Target, a PTS EIIA type-4 domain-containing protein from Bacillota: MKYVVMVSHGEFAPGLHSAVKMMTGDRDDVLSTSLKADMSADEFAANFKELVKDLKAGEDQVILLADILSGSPFTNALSVLDEKGMLEDSLVIAGMNMPLAITAVLMKDNFDDLSVLKDTLLSEGKAGLTEFVVANNDDEDDL

Starting binder, a nanobody: EVQLVESGGGVVQPGGSLRLSCVASRITVSEKFMAWYRQTPGNQRDWLATIIRAGLTAYADSVKGRFTVSRDNAKNTVYLQMNSLRPEDTALYYCRDIFGAYWGQGTLVTVSS

The site is mostly helical, with a nonpolar patch (target Met23, Ile102, Leu106 and Met107) and polar neighbours such as Asn110, Thr120 and Glu124. Residues are numbered sequentially along each chain, without antibody numbering. All structures and binding outcomes here are computed predictions rather than measurements. Each variant carries replacements in the binder and is compared with the reference, the best design so far.

What happens with Phe33Met in CDR1 and Phe99Leu in CDR3? Phe33 rests against target Ile102 and Glu124, and Phe99 against target Met98 and Ile102. The result is a predicted gain, and this variant becomes the reference. Met33 keeps the Glu124 contact, Leu99 meets target Pro99, and binder Ile98 now reaches Ile102. Slimmer side chains may let the surfaces settle together, though neither replacement can be credited alone.

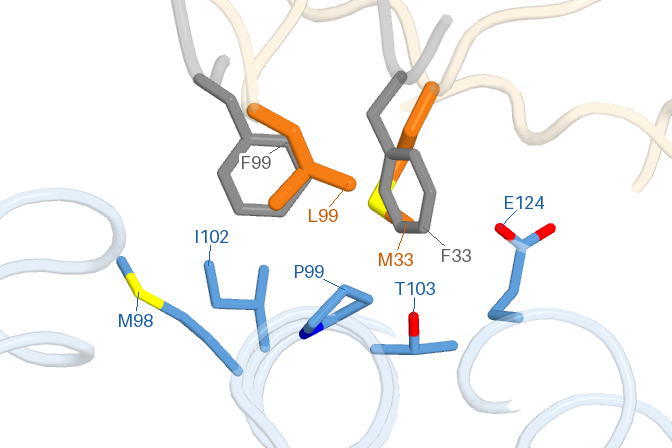
Phe33Met and Phe99Leu near target Met98, Pro99, Ile102 and Glu124, with old side chains gray, new ones orange and target residues blue. Here and below, any dashes link polar atoms that lie close in one sampled model; the text counts only contacts that most of the models share.

How do Thr57Gly in CDR2 and Ile98Ala in CDR3 fare? Thr57 only grazes target Met107 and Asn110, while Ile98 lies against target Met23 and Ile102. A large loss is predicted. The model finds no reliable placement for the binder, so new contacts cannot be read. Alanine may leave a nonpolar gap, and glycine may loosen its loop.

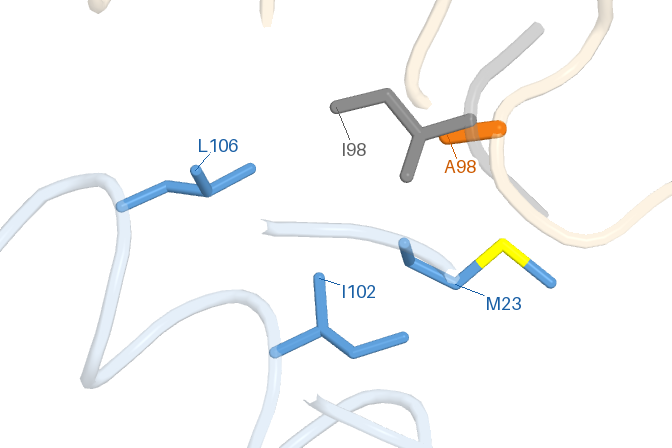
Ile98Ala beside target Met23, Ile102 and Leu106.

What follows from Ile52Phe and Ala54Asp, both in CDR2? Ile52 touches target Met107, and Ala54 has no stable partner. The pair brings a predicted gain and becomes the reference. Phe52 spans target Thr103, Met107, Thr120 and Glu124, while Asp54 hydrogen-bonds to Thr120. Binder Tyr59 and Lys64 also gain hydrogen bonds, to target Asn110 and Asp109 respectively. The ring probably fills spare room, with aspartate adding a polar anchor beside it.

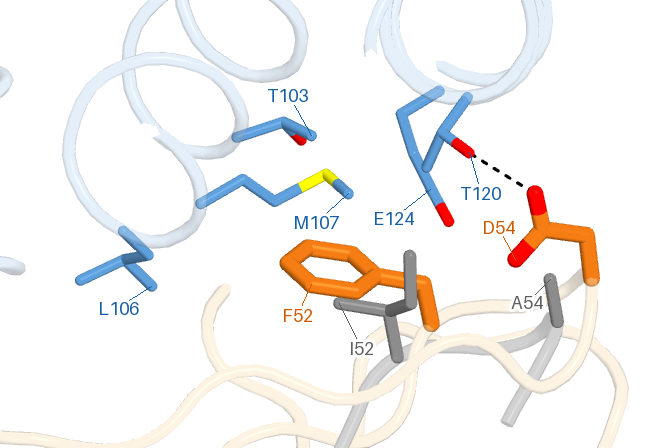
Ile52Phe and Ala54Asp with target Thr103, Met107, Thr120 and Glu124.

And Thr57Met with Ile98Phe? Thr57 lightly brushes target Asn110 and Phe111, and Ile98 contacts target Met23 and Ile102. This variant suffers a large predicted loss. Met57 stays marginal, and Phe98 adds target Leu106 to its partners, but binder Phe52 loses target Thr120. The bulkier ring at 98 may shift the binder out of its fit.

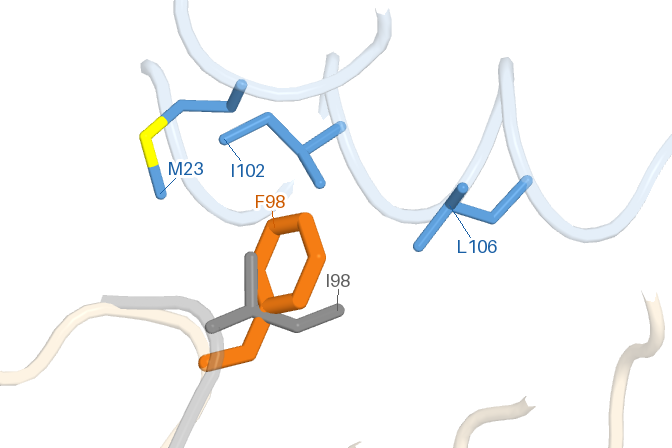
Ile98Phe among target Met23, Ile102 and Leu106.

What do Met33Tyr and Phe52Ile do? In the reference, Met33 touches target Pro99 and Glu124, and Phe52 covers target Thr103, Met107, Thr120 and Glu124. The prediction is a large loss. Tyr33 hydrogen-bonds to Thr103 and Glu124, but Ile52 retains only Met107 and Glu124. Binder Asp54 loses its bond to Thr120 and sits near the like-charged Glu124, which may outweigh the new bonds.

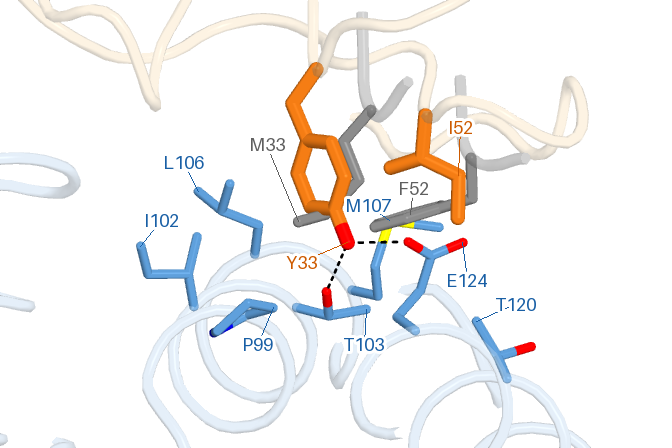
Met33Tyr and Phe52Ile near target Pro99, Thr103, Met107, Thr120 and Glu124.

Where do Arg53Pro and Tyr59Gly in CDR2 lead? Arg53 hydrogen-bonds to target Ser123 and Glu124 and leans on Ala127, while the Tyr59 backbone bonds to target Asn110. They lead to a large predicted loss. Pro53 merely rests on Glu124, and Gly59 hardly reaches Asn110. Proline has neither a backbone NH nor arginine's long polar side chain, which likely explains the missing bonds at 53.

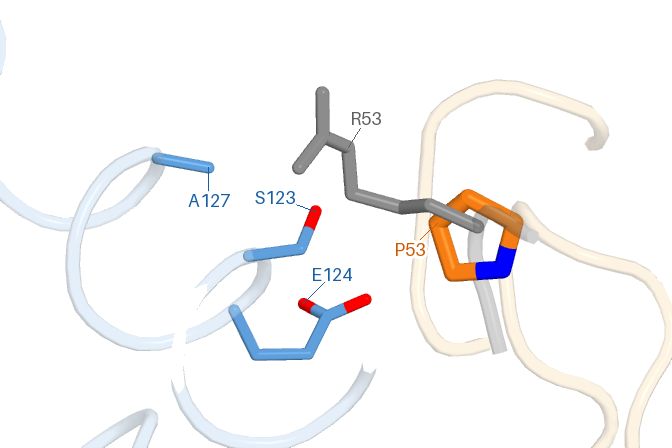
Arg53Pro next to target Ser123, Glu124 and Ala127.

What about Arg26Ser in CDR1 with Ile98Thr? Arg26 skims Asp141 and Leu143 in the target's tail, and Ile98 sits against target Met23 and Ile102. Predicted binding shows a large loss. Ser26 has no lasting contact, and Thr98 scarcely reaches either of isoleucine's partners. Threonine is branched like isoleucine, but probably too short and polar for this patch.

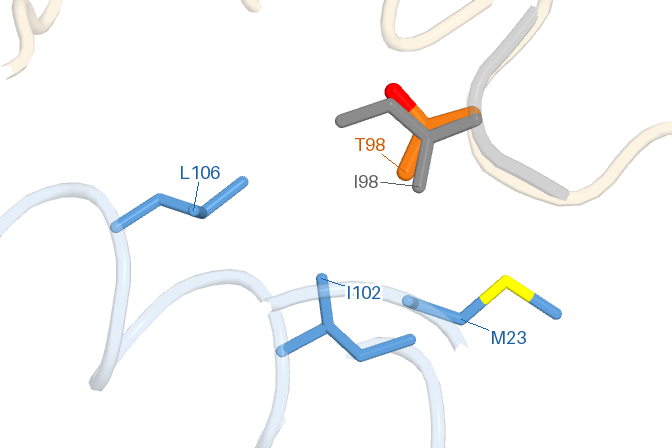
Ile98Thr facing target Met23, Ile102 and Leu106.

How does Arg26Asn combine with Leu99Phe? Arg26 is in faint contact with the target's tail, and Leu99 rests on target Pro99. Together they give a predicted loss. Asn26 finds no partner, whereas the restored Phe99 touches target Met23, Met98, Pro99 and Ile102. The wider contact does not explain the result, though the ring may crowd this spot.

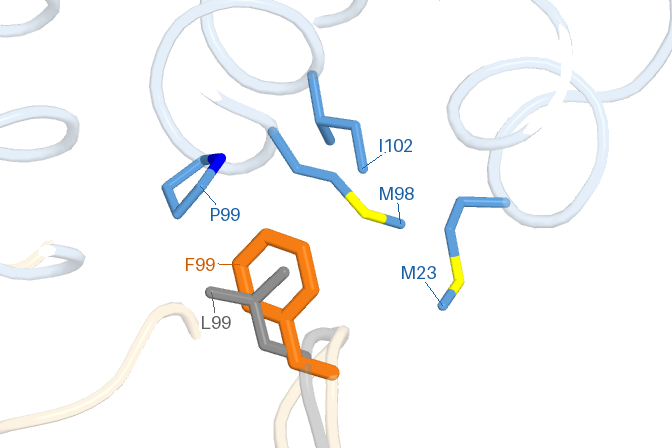
Leu99Phe with target Met23, Met98, Pro99 and Ile102.

What comes of Asp54Tyr and Leu56Arg in CDR2? Asp54 hydrogen-bonds to target Thr120, and Leu56 lies on target Met107. The predicted loss is large. No dependable bound arrangement emerges. Tyrosine may be too big to replace aspartate, and arginine would put a charge against a nonpolar residue, so either could be responsible.

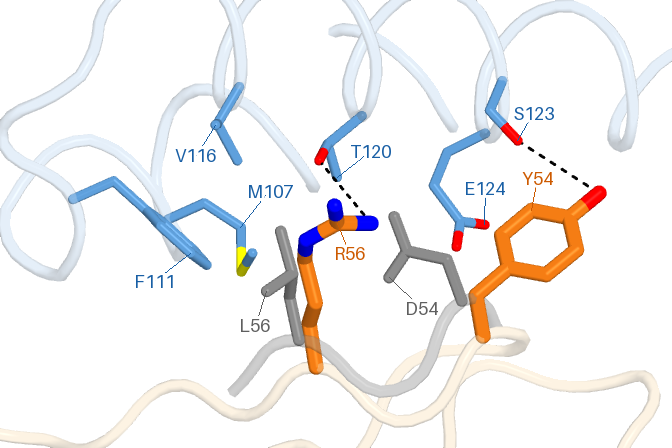
Asp54Tyr and Leu56Arg near target Met107, Phe111, Thr120 and Glu124.

What is the effect of Tyr59Gln and Ile98Val? Tyr59 bonds through its backbone to target Asn110, and Ile98 meets target Met23 and Ile102. A large predicted loss follows. Gln59 preserves the backbone bond, but Val98 only brushes its two neighbours. Losing even one carbon at 98 seems to matter, although the missing tyrosine ring could contribute.

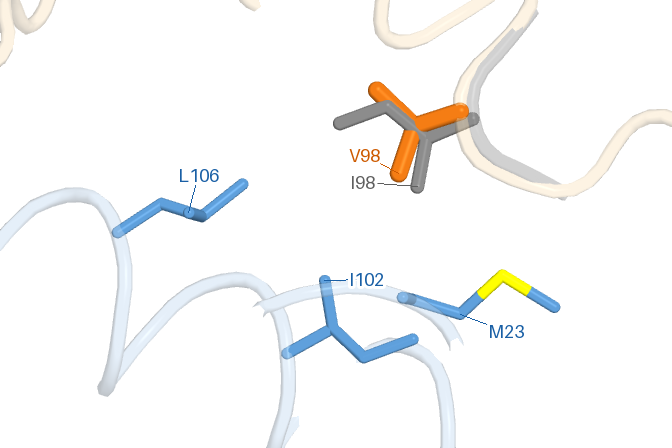
Ile98Val alongside target Met23, Ile102 and Leu106.

How does the binder respond to Phe52His and Ile98Asp? Phe52 stretches from target Thr103 and Met107 to Thr120 and Glu124, while Ile98 covers target Met23 and Ile102. It takes a large predicted loss. The complex cannot be modelled with confidence. Both replacements put polar groups on largely nonpolar surface, and burying aspartate's charge is likely to be especially costly.

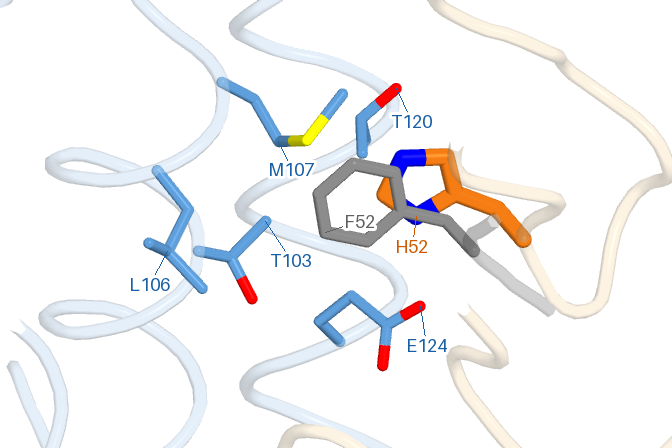
Phe52His amid target Thr103, Leu106, Met107, Thr120 and Glu124.

What results from Arg26Met with Ala58Ser in CDR2? Arg26 grazes the target's tail, and Ala58 nestles against target Met107 and Asn110. The outcome is a predicted loss. Met26 makes no regular contact, while Ser58 hydrogen-bonds to Asn110 and the backbone of target Leu106. Binder Arg53 and Asp54 each lose a packing contact, so accommodating the hydroxyl may displace the loop.

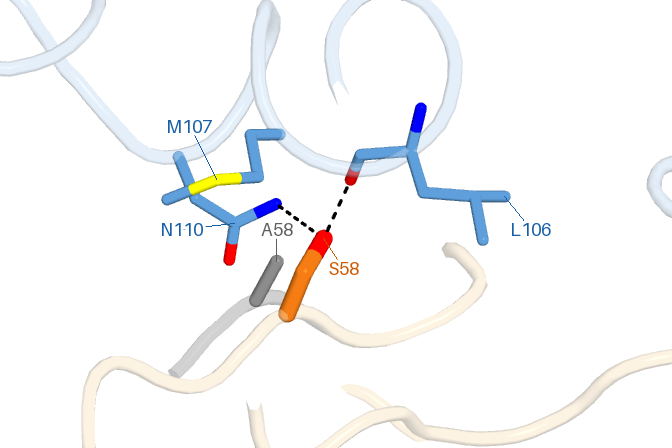
Ala58Ser beside target Leu106, Met107 and Asn110.

And if Phe52His is paired with Leu56Asp? Both original residues touch target Met107, and Phe52 also reaches Thr103, Thr120 and Glu124. The model predicts a large loss. His52 hydrogen-bonds to Glu124 but gives up Thr103 and Met107, and Asp56 only skims target Met107 and Phe111. One new bond probably cannot repay the lost nonpolar cover over Met107.

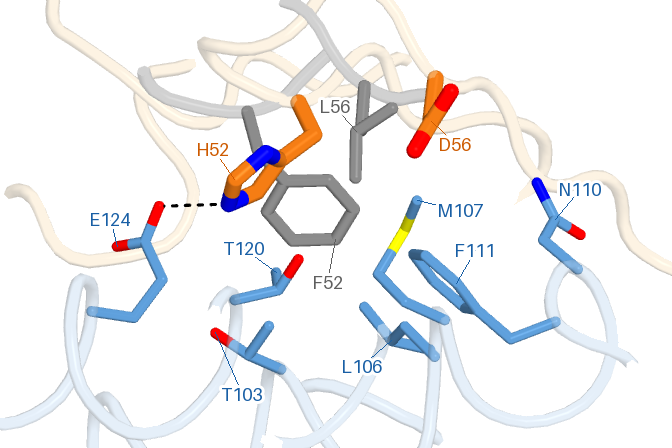
Phe52His and Leu56Asp around target Thr103, Met107, Phe111, Thr120 and Glu124.

What do Met33Phe and Phe52Ile yield? Met33 contacts target Pro99 and Glu124, and Phe52 contacts target Thr103, Met107, Thr120 and Glu124. Restoring these starting residues gives a predicted loss. Phe33 lies on target Ile102, Thr103 and Leu106, Ile52 keeps only Met107, and binder Asp54 loses its Thr120 bond. That bond vanishes in both variants that return to Ile52, suggesting that the ring at 52 helps position the loop.

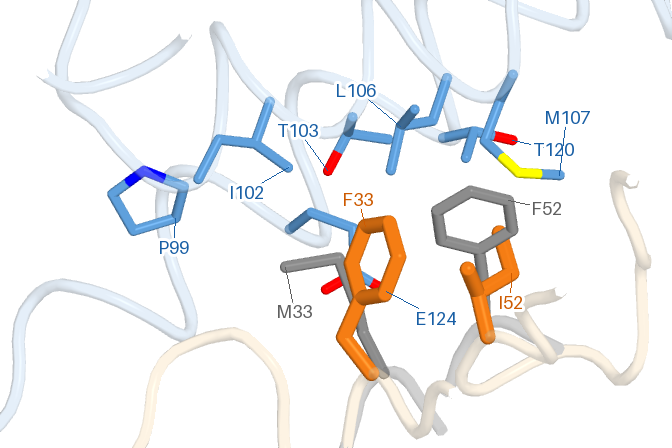
Met33Phe and Phe52Ile near target Pro99, Ile102, Thr103, Met107 and Glu124.

How do Arg26Glu and Thr28Asn in CDR1 compare? Arg26 brushes target Asp141 and Leu143, and Thr28 has no consistent partner. Predicted binding is essentially unchanged, and the reference stays. Neither new residue engages the target. Since even a charge reversal is tolerated here, the earlier losses involving position 26 probably came from the accompanying replacements.

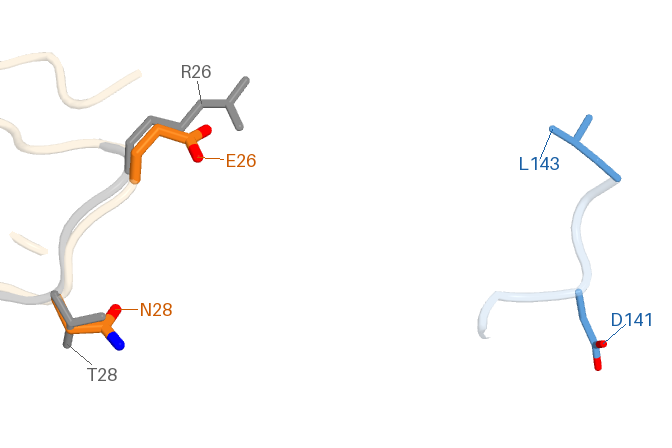
Arg26Glu and Thr28Asn with target Asp141 and Leu143.

What happens with Arg96Phe and Ala101Pro in CDR3? Neither original residue holds a steady contact with the target. This variant earns a predicted gain and becomes the reference. Phe96 settles against target Met23, while Pro101 stays clear of the target and binder Met33 loses target Pro99. The ring plausibly extends the nonpolar cover, and proline may stiffen the loop, but their shares cannot be separated.

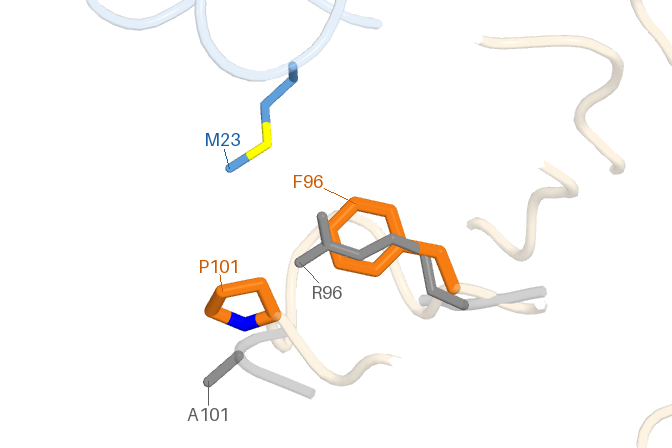
Arg96Phe and Ala101Pro shown with target Met23.

That variant is the best overall, a large predicted gain over the start with a confidently modelled interface. It carries Phe33Met, Ile52Phe, Ala54Asp, Arg96Phe, Phe99Leu and Ala101Pro.

Its sequence is: EVQLVESGGGVVQPGGSLRLSCVASRITVSEKMMAWYRQTPGNQRDWLATIFRDGLTAYADSVKGRFTVSRDNAKNTVYLQMNSLRPEDTALYYCFDILGPYWGQGTLVTVSS

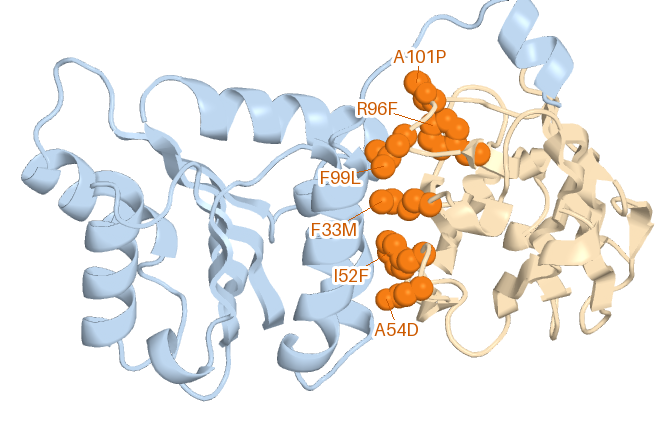
The whole final complex, with the target pale blue, the binder pale orange and side chains that differ from the start as orange spheres.

With the caveat that replacements always came in pairs, the predictions favor well-fitted nonpolar side chains on this target's nonpolar patch. Binder Ile98 and Phe96 cover target Met23, with Ile98 also reaching Ile102. Binder Phe52, Leu56 and Ala58 surround target Met107, and framework Trp47 rests on target Leu106. Methionine at binder position 33 and leucine at 99 appear preferable to aromatic rings.

At the polar rim, the predictions favor binder Arg53 bonding to target Ser123 and Glu124, Asp54 bonding to target Thr120, and the backbone at 59 bonding to target Asn110. They argue against shrinking, enlarging or charging binder position 98, putting polar residues at 52, 56 or 58, and placing proline at 53 or a bulky ring at 54. Extra contacts or hydrogen bonds bring no predicted benefit when they come at the cost of this fit.